# Reading a Minibinder Interface on an EthD Domain-Containing Protein

The target surface covered by the binder is built from two adjoining pieces. One is a helix running from about P88 to N99, which shows Q91, F94, A95, V97 and A98. The other is the loop that follows, S101 to P105, leading into a strand that contains V107. L21, on another strand, lies at the edge, and D86 adds a negative charge near the helix's start. The patch is mostly greasy, with exposed backbone along the loop.

The target is an EthD domain-containing protein from Elsinoe, and the sequence shown may be only one domain of it. The binder is a minibinder of 69 residues. All structures and binding effects described here were computed by a prediction model; none was measured at the bench.

Target sequence: MPTHDASHWTTKSRDDYVFQLLHPRSAEGNFNFDYFFNVHLQKTNDVFKPASLIQTLITRADPTTDFLVVATFIFSDEKRFRKAIDSPEGQALFADVANFSPATPTVVSGVVVREH

Starting binder sequence: MKFKSPEDLFERFFKLAGENSDKNLAELKELFEEVLSGYSPEERAEFEAYVEGLKDTVFGIFLQRLLRN

A model of the two together, with the target as the first chain:
Amino acid sequence: MPTHDASHWTTKSRDDYVFQLLHPRSAEGNFNFDYFFNVHLQKTNDVFKPASLIQTLITRADPTTDFLVVATFIFSDEKRFRKAIDSPEGQALFADVANFSPATPTVVSGVVVREH
Amino acid sequence: MKFKSPEDLFERFFKLAGENSDKNLAELKELFEEVLSGYSPEERAEFEAYVEGLKDTVFGIFLQRLLRN
């Protein structure tokens, strides 16, 4: 029997965790896309896939925004993600940004509370 | 080394990280601590406070953890 609960968020939380990196527009012209796609993202796979990574989305931000590139990493286990970021390999990932961008990205992260 | 501003030093460390991408974290930490040893305790404290204010950035998080702040 179907039931519908229209008064709240979706009826399930998957404890998915989003880790988003907002690369600033100021990096335009000096962002090394070849290194980013072919080297950096392979390094992120090596660190994040064992830590419950389920999806990576690389978005070219619209030219009118304050951002150039948005990297979105989605994990199914926040605790495994946090352990990976705190590891030497995860910290090396943060240092690697200097190899492809003239500017550090902003971190926006949080738990998925609704999927529509 | 003449201290210009914490922002200038942050950008210098960002550049150094890229120039030393072949170094492991312990080696990079030693390099950064050697650079910091050229500044007064007051200048270092000002820099560390600046880095704490940037803990919503990737490199700010990295530096804070690397230097144990």

In the starting pose, binder helix 1 places F10 and F14 against the loop, and F14 also reaches the end of the target's helix. Binder helix 4 lays V58, F59, I61, F62 and R65 along the target's helix and loop, while L25 on helix 2 touches P88 and Q91. Each variant below is compared with the running best, which at first is this starting design.

## 1. V58A

V58 opens binder helix 4. Its side chain rests against the target's L21, F94 and P105, while its backbone hydrogen-bonds to T104 and P105. The mutation trims valine to alanine.

The variant outperforms the starting design in silico and becomes the running best. A58 gives up L21 but keeps F94, P105 and both backbone bonds. Elsewhere, F59 gains A95, and the side chain of R65 gains a hydrogen bond to the backbone of D86. A likely reading is that a small side chain is enough here, since the backbone bonds don't depend on it.

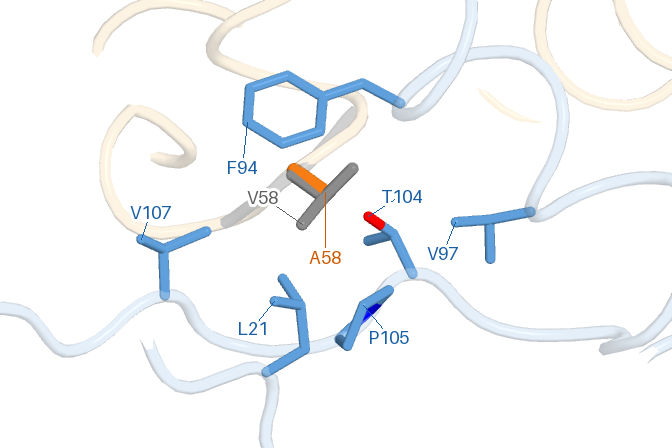
V58A, with the old side chain in gray, the new one in orange and target residues including L21, F94, T104 and P105 in blue. Throughout, dashed lines are the polar contacts of just the one model drawn; some don't hold up in repeat predictions, and the text doesn't count them.

## 2. F14M, G18D, A58N, F62Q

Four mutations arrive together. F14 touches V97, A98, P102, A103 and T104; G18 only grazes A98 and N99; A58 sits by F94 and P105; F62 covers Q91, F94 and A95.

This variant is far less likely to bind, by the model, so the running best stands. The prediction no longer settles on a trustworthy placement, so there are no new contacts to interpret. Polar side chains at 58 and 62 probably suit greasy F94 poorly, but the four effects can't be separated.

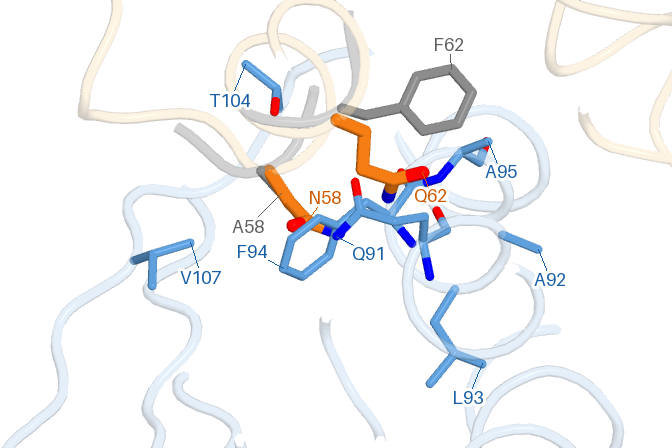
A58N and F62Q, with the variant laid onto the earlier design's pose, near Q91, F94, A95 and T104.

## 3. I61M

I61, on binder helix 4, touches the target's F94 and V107. The mutation swaps a branched greasy side chain for a longer, flexible one.

The variant is expected to be a much weaker binder than the running best, which is kept. The whole pose shifts, M61 has no lasting contact with the target, and F59 loses A95. Both side chains are greasy, so polarity is not the issue; the contacts show what is lost but not why.

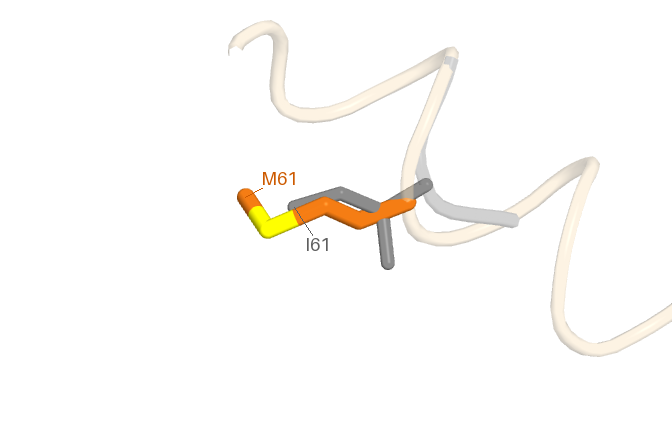
I61M, with the old binder laid onto the new pose and no target residue close enough to be drawn.

## 4. L25W

L25, on binder helix 2, meets P88 and A92 at the outer end of the site. The mutation replaces it with the much larger, aromatic tryptophan.

In silico, the variant underperforms the running best by a wide margin and is set aside. No reliable placement emerges. Tryptophan's bulk is the plausible culprit, being more than this spot can take.

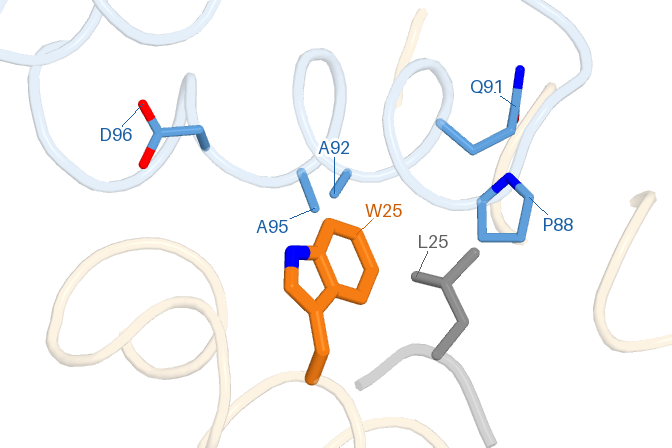
L25W, with the variant laid onto the earlier design's pose, near P88, Q91 and A92.

## 5. F10D

F10, on binder helix 1, lies against T104 in the target's loop. The mutation exchanges its aromatic ring for a short, negatively charged side chain.

The model computes this change to be strongly unfavorable, and the running best is unchanged. The binder's placement becomes uncertain. Aspartate can't supply the greasy surface that phenylalanine offers, which probably explains much of the loss.

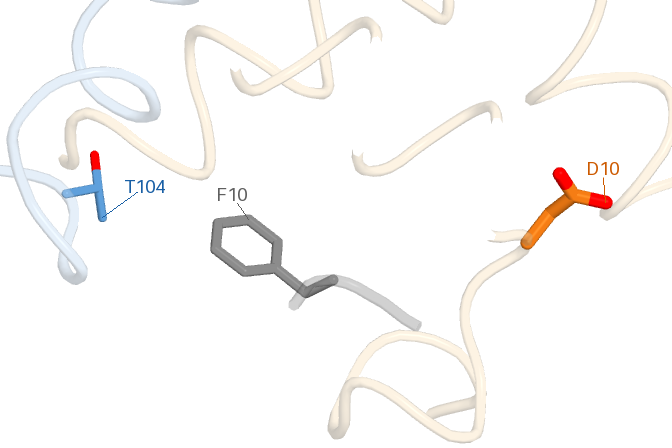
F10D, with the variant laid onto the earlier design's pose, near T104.

## 6. F10L

The same F10, still against T104, now becomes leucine, which stays greasy but is smaller and has no ring.

Again the variant is predicted to be a far weaker binder, and it is not carried forward. L10 keeps no lasting contact with the target, and F59 loses A95. Greasiness alone seems insufficient here; the size or aromatic character of phenylalanine appears to matter too.

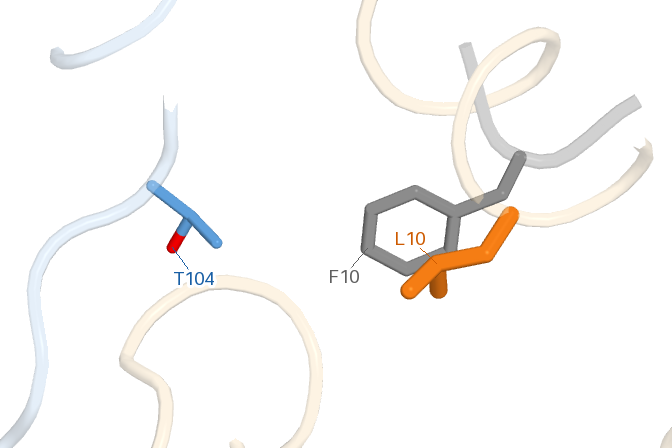
F10L, near T104.

## 7. F14L

F14 has the broadest contacts on binder helix 1: V97, A98, P102, A103 and T104. The mutation to leucine keeps it greasy but removes the ring.

By the model, this variant is much less likely to bind than the running best, which remains in place. The pose can't be trusted. Leucine is probably too small to cover a patch that phenylalanine's ring spans.

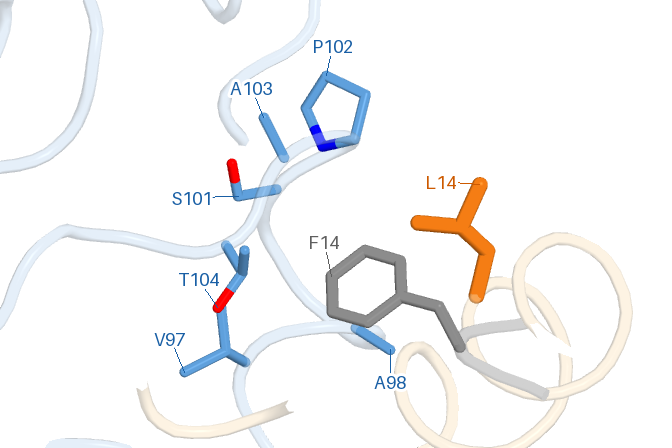
F14L, with the variant laid onto the earlier design's pose, near V97, A98, P102, A103 and T104.

## 8. F59Y

F59, on binder helix 4, touches A95 and T104 with its ring, and its backbone hydrogen-bonds to T104. The mutation adds one hydroxyl group.

Small as the change is, the variant is computed to be far less favorable, and the running best stays. Y59 keeps the backbone bond but loses the ring's contacts with A95 and T104. The added polar group may be unwelcome in this greasy setting.

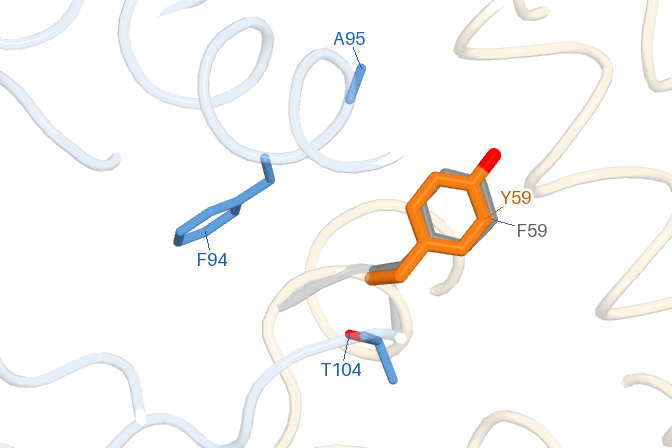
F59Y, near F94, A95 and T104.

## 9. R12F, F14Y, D56N, R65K

Another set of four. R12 has no lasting contact with the target. F14 covers its usual patch from V97 to T104. D56 bonds to V107, backbone to backbone. R65 forms a salt bridge with D86, hydrogen-bonds to that residue's backbone and lies against Q91.

The combined variant is expected to be a stronger binder than the running best and takes its place. Y14 keeps every contact of F14 and adds side-chain hydrogen bonds to the backbone of S101 and A103. F12 still misses the target, N56 keeps the V107 bond, and K65 retains the salt bridge but not the bond to D86's backbone. F59 loses A95. Tyrosine's new bonds are an attractive explanation, yet the gain belongs to the set.

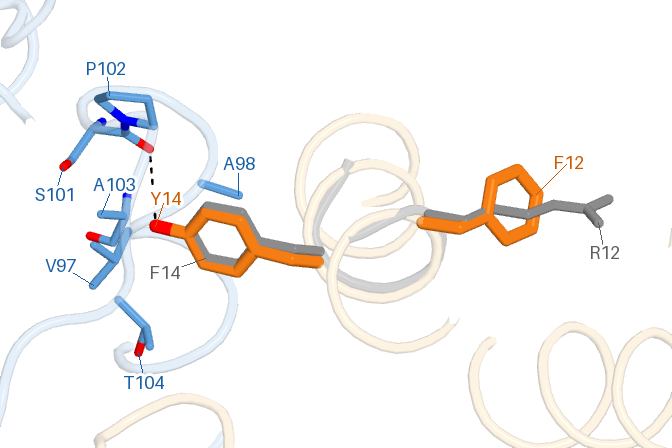
F14Y and R12F, near V97, A98, S101, P102, A103 and T104.

## 10. Y14W

Y14 now combines its broad greasy contact with hydrogen bonds to the backbone of S101 and A103. The mutation brings in a larger aromatic side chain without the hydroxyl.

The variant falls far behind the running best in silico and is dropped. W14 still touches V97, A98, P102, A103 and T104, but both hydrogen bonds are gone. Their loss is the clearest difference, though tryptophan's extra size may also contribute.

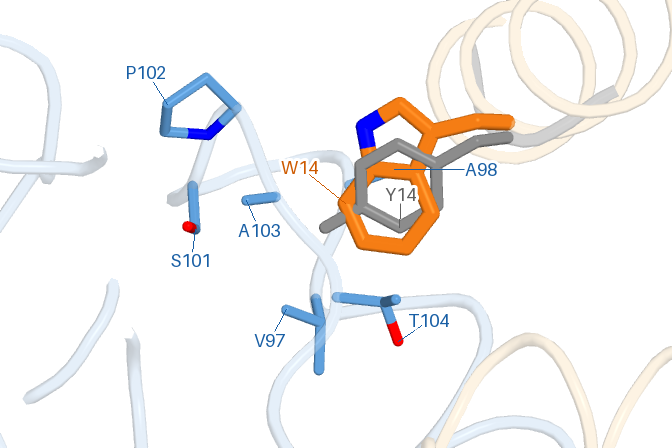
Y14W, near V97, A98, S101, P102, A103 and T104.

## 11. K65L

K65, near the end of binder helix 4, pairs its positive charge with D86 and lies along Q91. The mutation makes the position greasy and uncharged.

This is predicted to weaken binding greatly, so the running best holds. L65 still touches Q91, and L25 gains contact with Q91, but D86 is left without its partner. Losing the opposite charge is the likely cost.

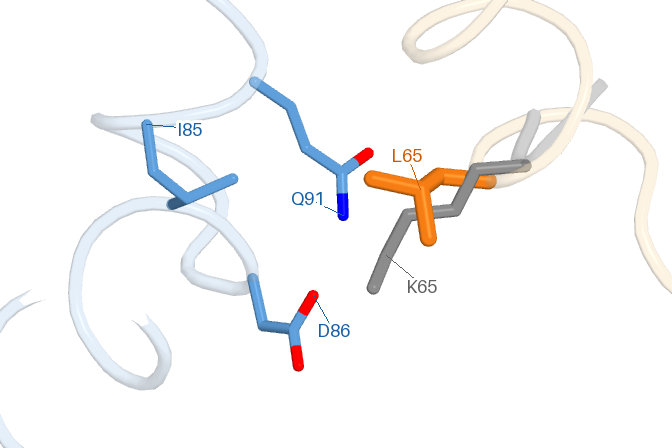
K65L, near I85, D86 and Q91.

## 12. I61M

This mutation returns in a changed background, which now carries F12, Y14, N56 and K65. I61 again touches F94 and V107.

This time the variant is more likely to bind than the running best, by the model, and replaces it. M61 keeps V107 and gives up F94. Around it, Y14's side chain gains a hydrogen bond to the backbone of T104, while A17 and S21 both reach A95. Flexible methionine may let the neighbors settle closer, but the contacts don't show which background change made it acceptable.

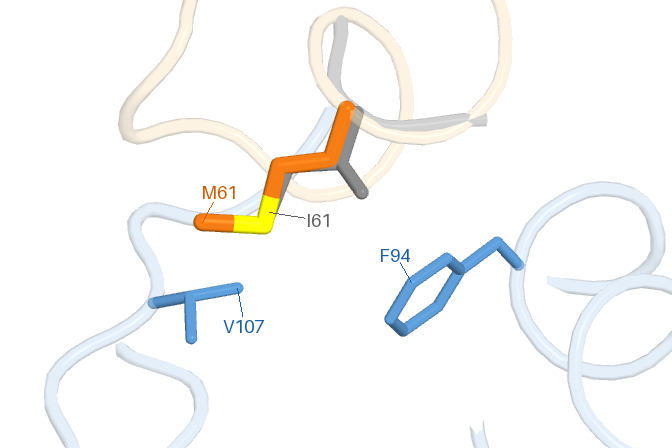
I61M, near F94 and V107.

## 13. E19L

E19, on binder helix 1, sits at the rim and makes only marginal contact with N99. The mutation removes its negative charge and makes it greasy.

The variant is computed to be about as favorable as the running best, which is retained. L19 has the same marginal contact, and Y14 loses its bond to T104's backbone. A side chain so little involved with the target probably has little to offer either way.

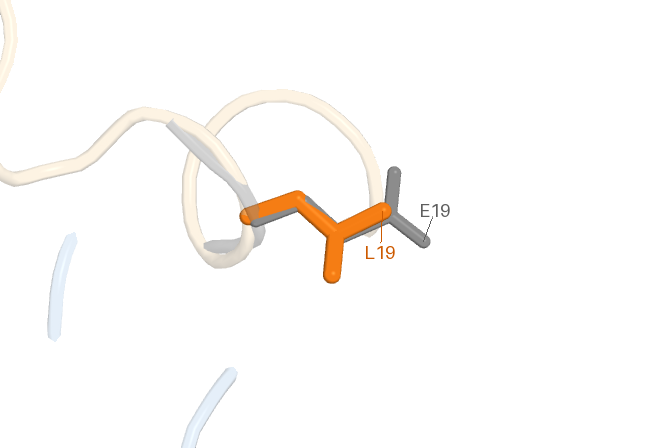
E19L, with no target residue close enough to be drawn.

## 14. G18A, L25Y, A58L, F62S

Here G18's backbone hydrogen-bonds to N99, L25 meets P88 and Q91, A58 touches F94 and P105 and bonds to P105's backbone, and F62 covers Q91, F94 and A95. All four change at once.

The set is expected to bind much more weakly than the running best and goes no further. A18 touches A98 instead of bonding to N99. Y25 keeps only Q91. L58 gains L21 and V107, but S62 merely grazes Q91. Y14 loses V97, and A17 and S21 lose A95. Small, polar serine probably leaves F94 uncovered, though no single mutation can be blamed.

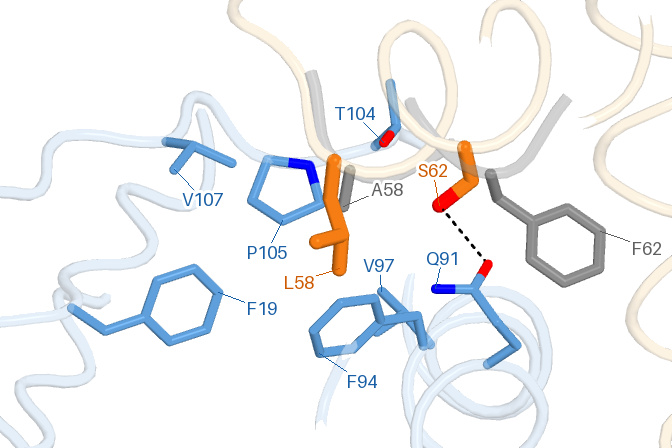
A58L and F62S, near Q91, F94, P105 and V107.

## 15. L25Y

One member of that set is now tried alone. L25 touches P88 and Q91, and tyrosine is larger, aromatic and more polar.

The variant underperforms the running best in silico, plainly though not drastically, and is not kept. Y25 holds both P88 and Q91, so the direct contacts don't explain the drop. Elsewhere the changes are mixed: A58's backbone gains T104, F59 gains A95 and M61 gains F94, while F10 loses T104, A17 loses A95 and G18 loses its bond to N99. The extra bulk may unsettle helix 1's side of the interface.

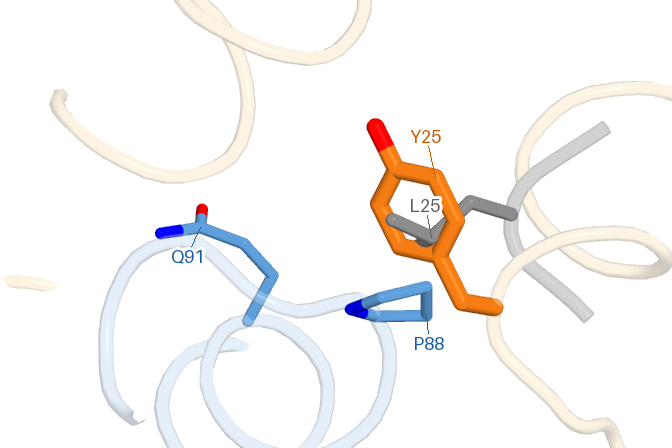
L25Y, near P88 and Q91.

## 16. A58V

A58 touches F94 and P105 and bonds to P105 through its backbone. The mutation restores the valine of the starting design, now in a different background.

The model sees essentially no difference from the running best, which stays. V58 regains L21 and keeps the rest, while Y14 loses its bond to T104's backbone. Both side chains are small and greasy, which fits their similar predicted standing.

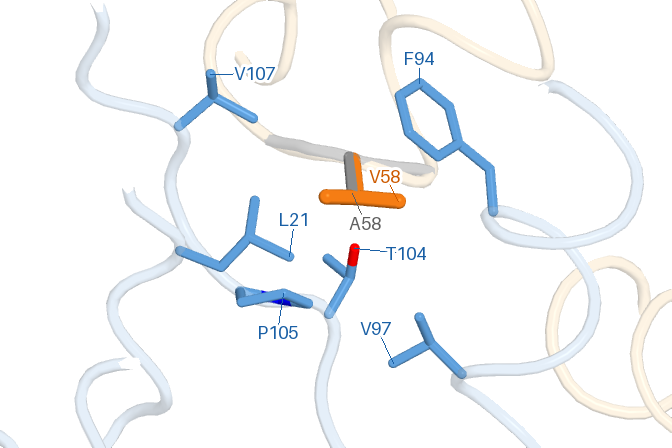
A58V, near L21, F94, T104 and P105.

## 17. G18H, S21F, N56Q, F62S

G18's backbone bonds to N99; S21 touches A95 and hydrogen-bonds with N99; N56 pairs with V107 through the backbone; F62 covers Q91, F94 and A95. All four are replaced together.

The combination is far less likely to bind, by the model, and the running best is untouched. Its placement is too uncertain to read contacts from. Two bulky side chains near N99 and the loss of F62's ring are all plausible causes, but they can't be ranked.

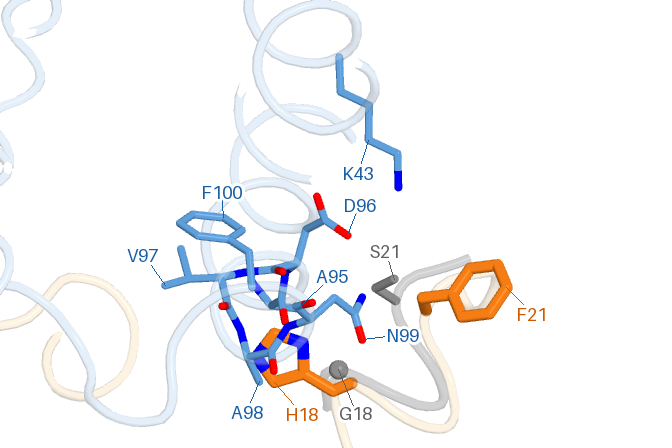
S21F and G18H, with the variant laid onto the earlier design's pose, near A95, A98 and N99.

## 18. A58Q

A58, beside F94 and P105, is changed alone to glutamine, which is longer and polar.

The variant is computed to be far less favorable than the running best, which is kept. No dependable pose results. As valine is tolerated here, the trouble probably lies in glutamine's polarity or length beside greasy neighbors.

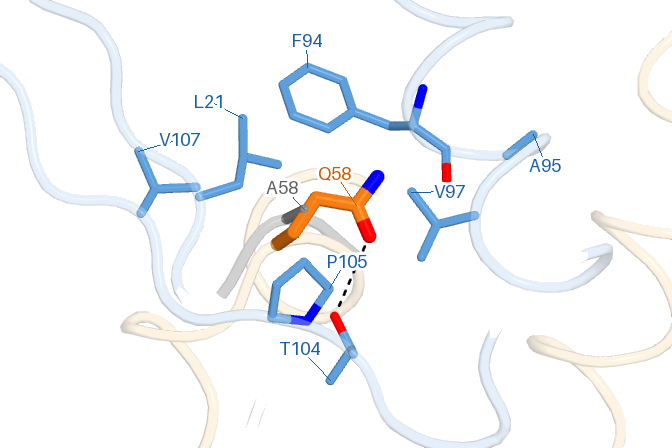
A58Q, near L21, F94, T104 and P105.

## The overall best and what this target wants

The overall best is the variant from section 12. It carries R12F, F14Y, D56N, V58A, I61M and R65K, and is predicted to bind far better than the starting design.

Best binder sequence: MKFKSPEDLFEFFYKLAGENSDKNLAELKELFEEVLSGYSPEERAEFEAYVEGLKNTAFGMFLQKLLRN

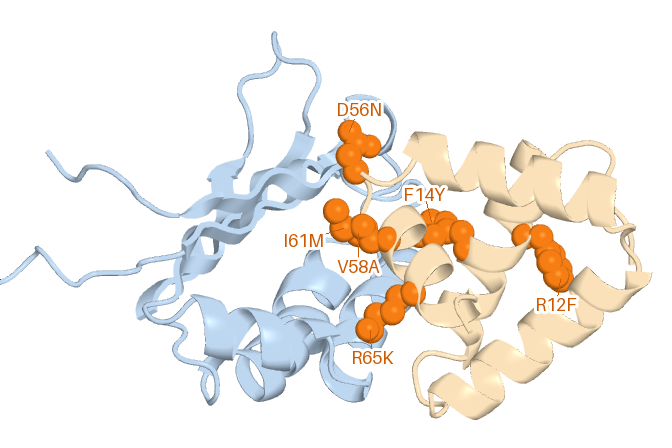
The whole complex, with the target in pale blue, the binder in pale orange and the side chains that differ from the start as orange spheres.

The predictions favor a binder that covers the F94–A98 face and the S101–P105 loop with well-chosen aromatic rings. Position 10 wants phenylalanine against T104; neither a charge nor a smaller leucine replaces it. Position 14 wants a ring, and tyrosine looks best because it can also bond to the loop's backbone, although it arrived with other mutations. Position 59 favors phenylalanine over tyrosine, so a hydroxyl is no universal improvement. F62 appears valuable over Q91, F94 and A95, but its polar replacements were only tried in groups.

Position 58 suits a small greasy residue, alanine or valine, and glutamine should be avoided. Position 25 prefers leucine to bulkier aromatics. Position 65 calls for a positive charge near D86. Position 61 accepts methionine only in the later background, a reminder to retest mutations as their surroundings change. G18, S21 and N56 are best left alone for now, since replacements there failed in the model only as part of groups. Rim positions such as 19 offer little to gain.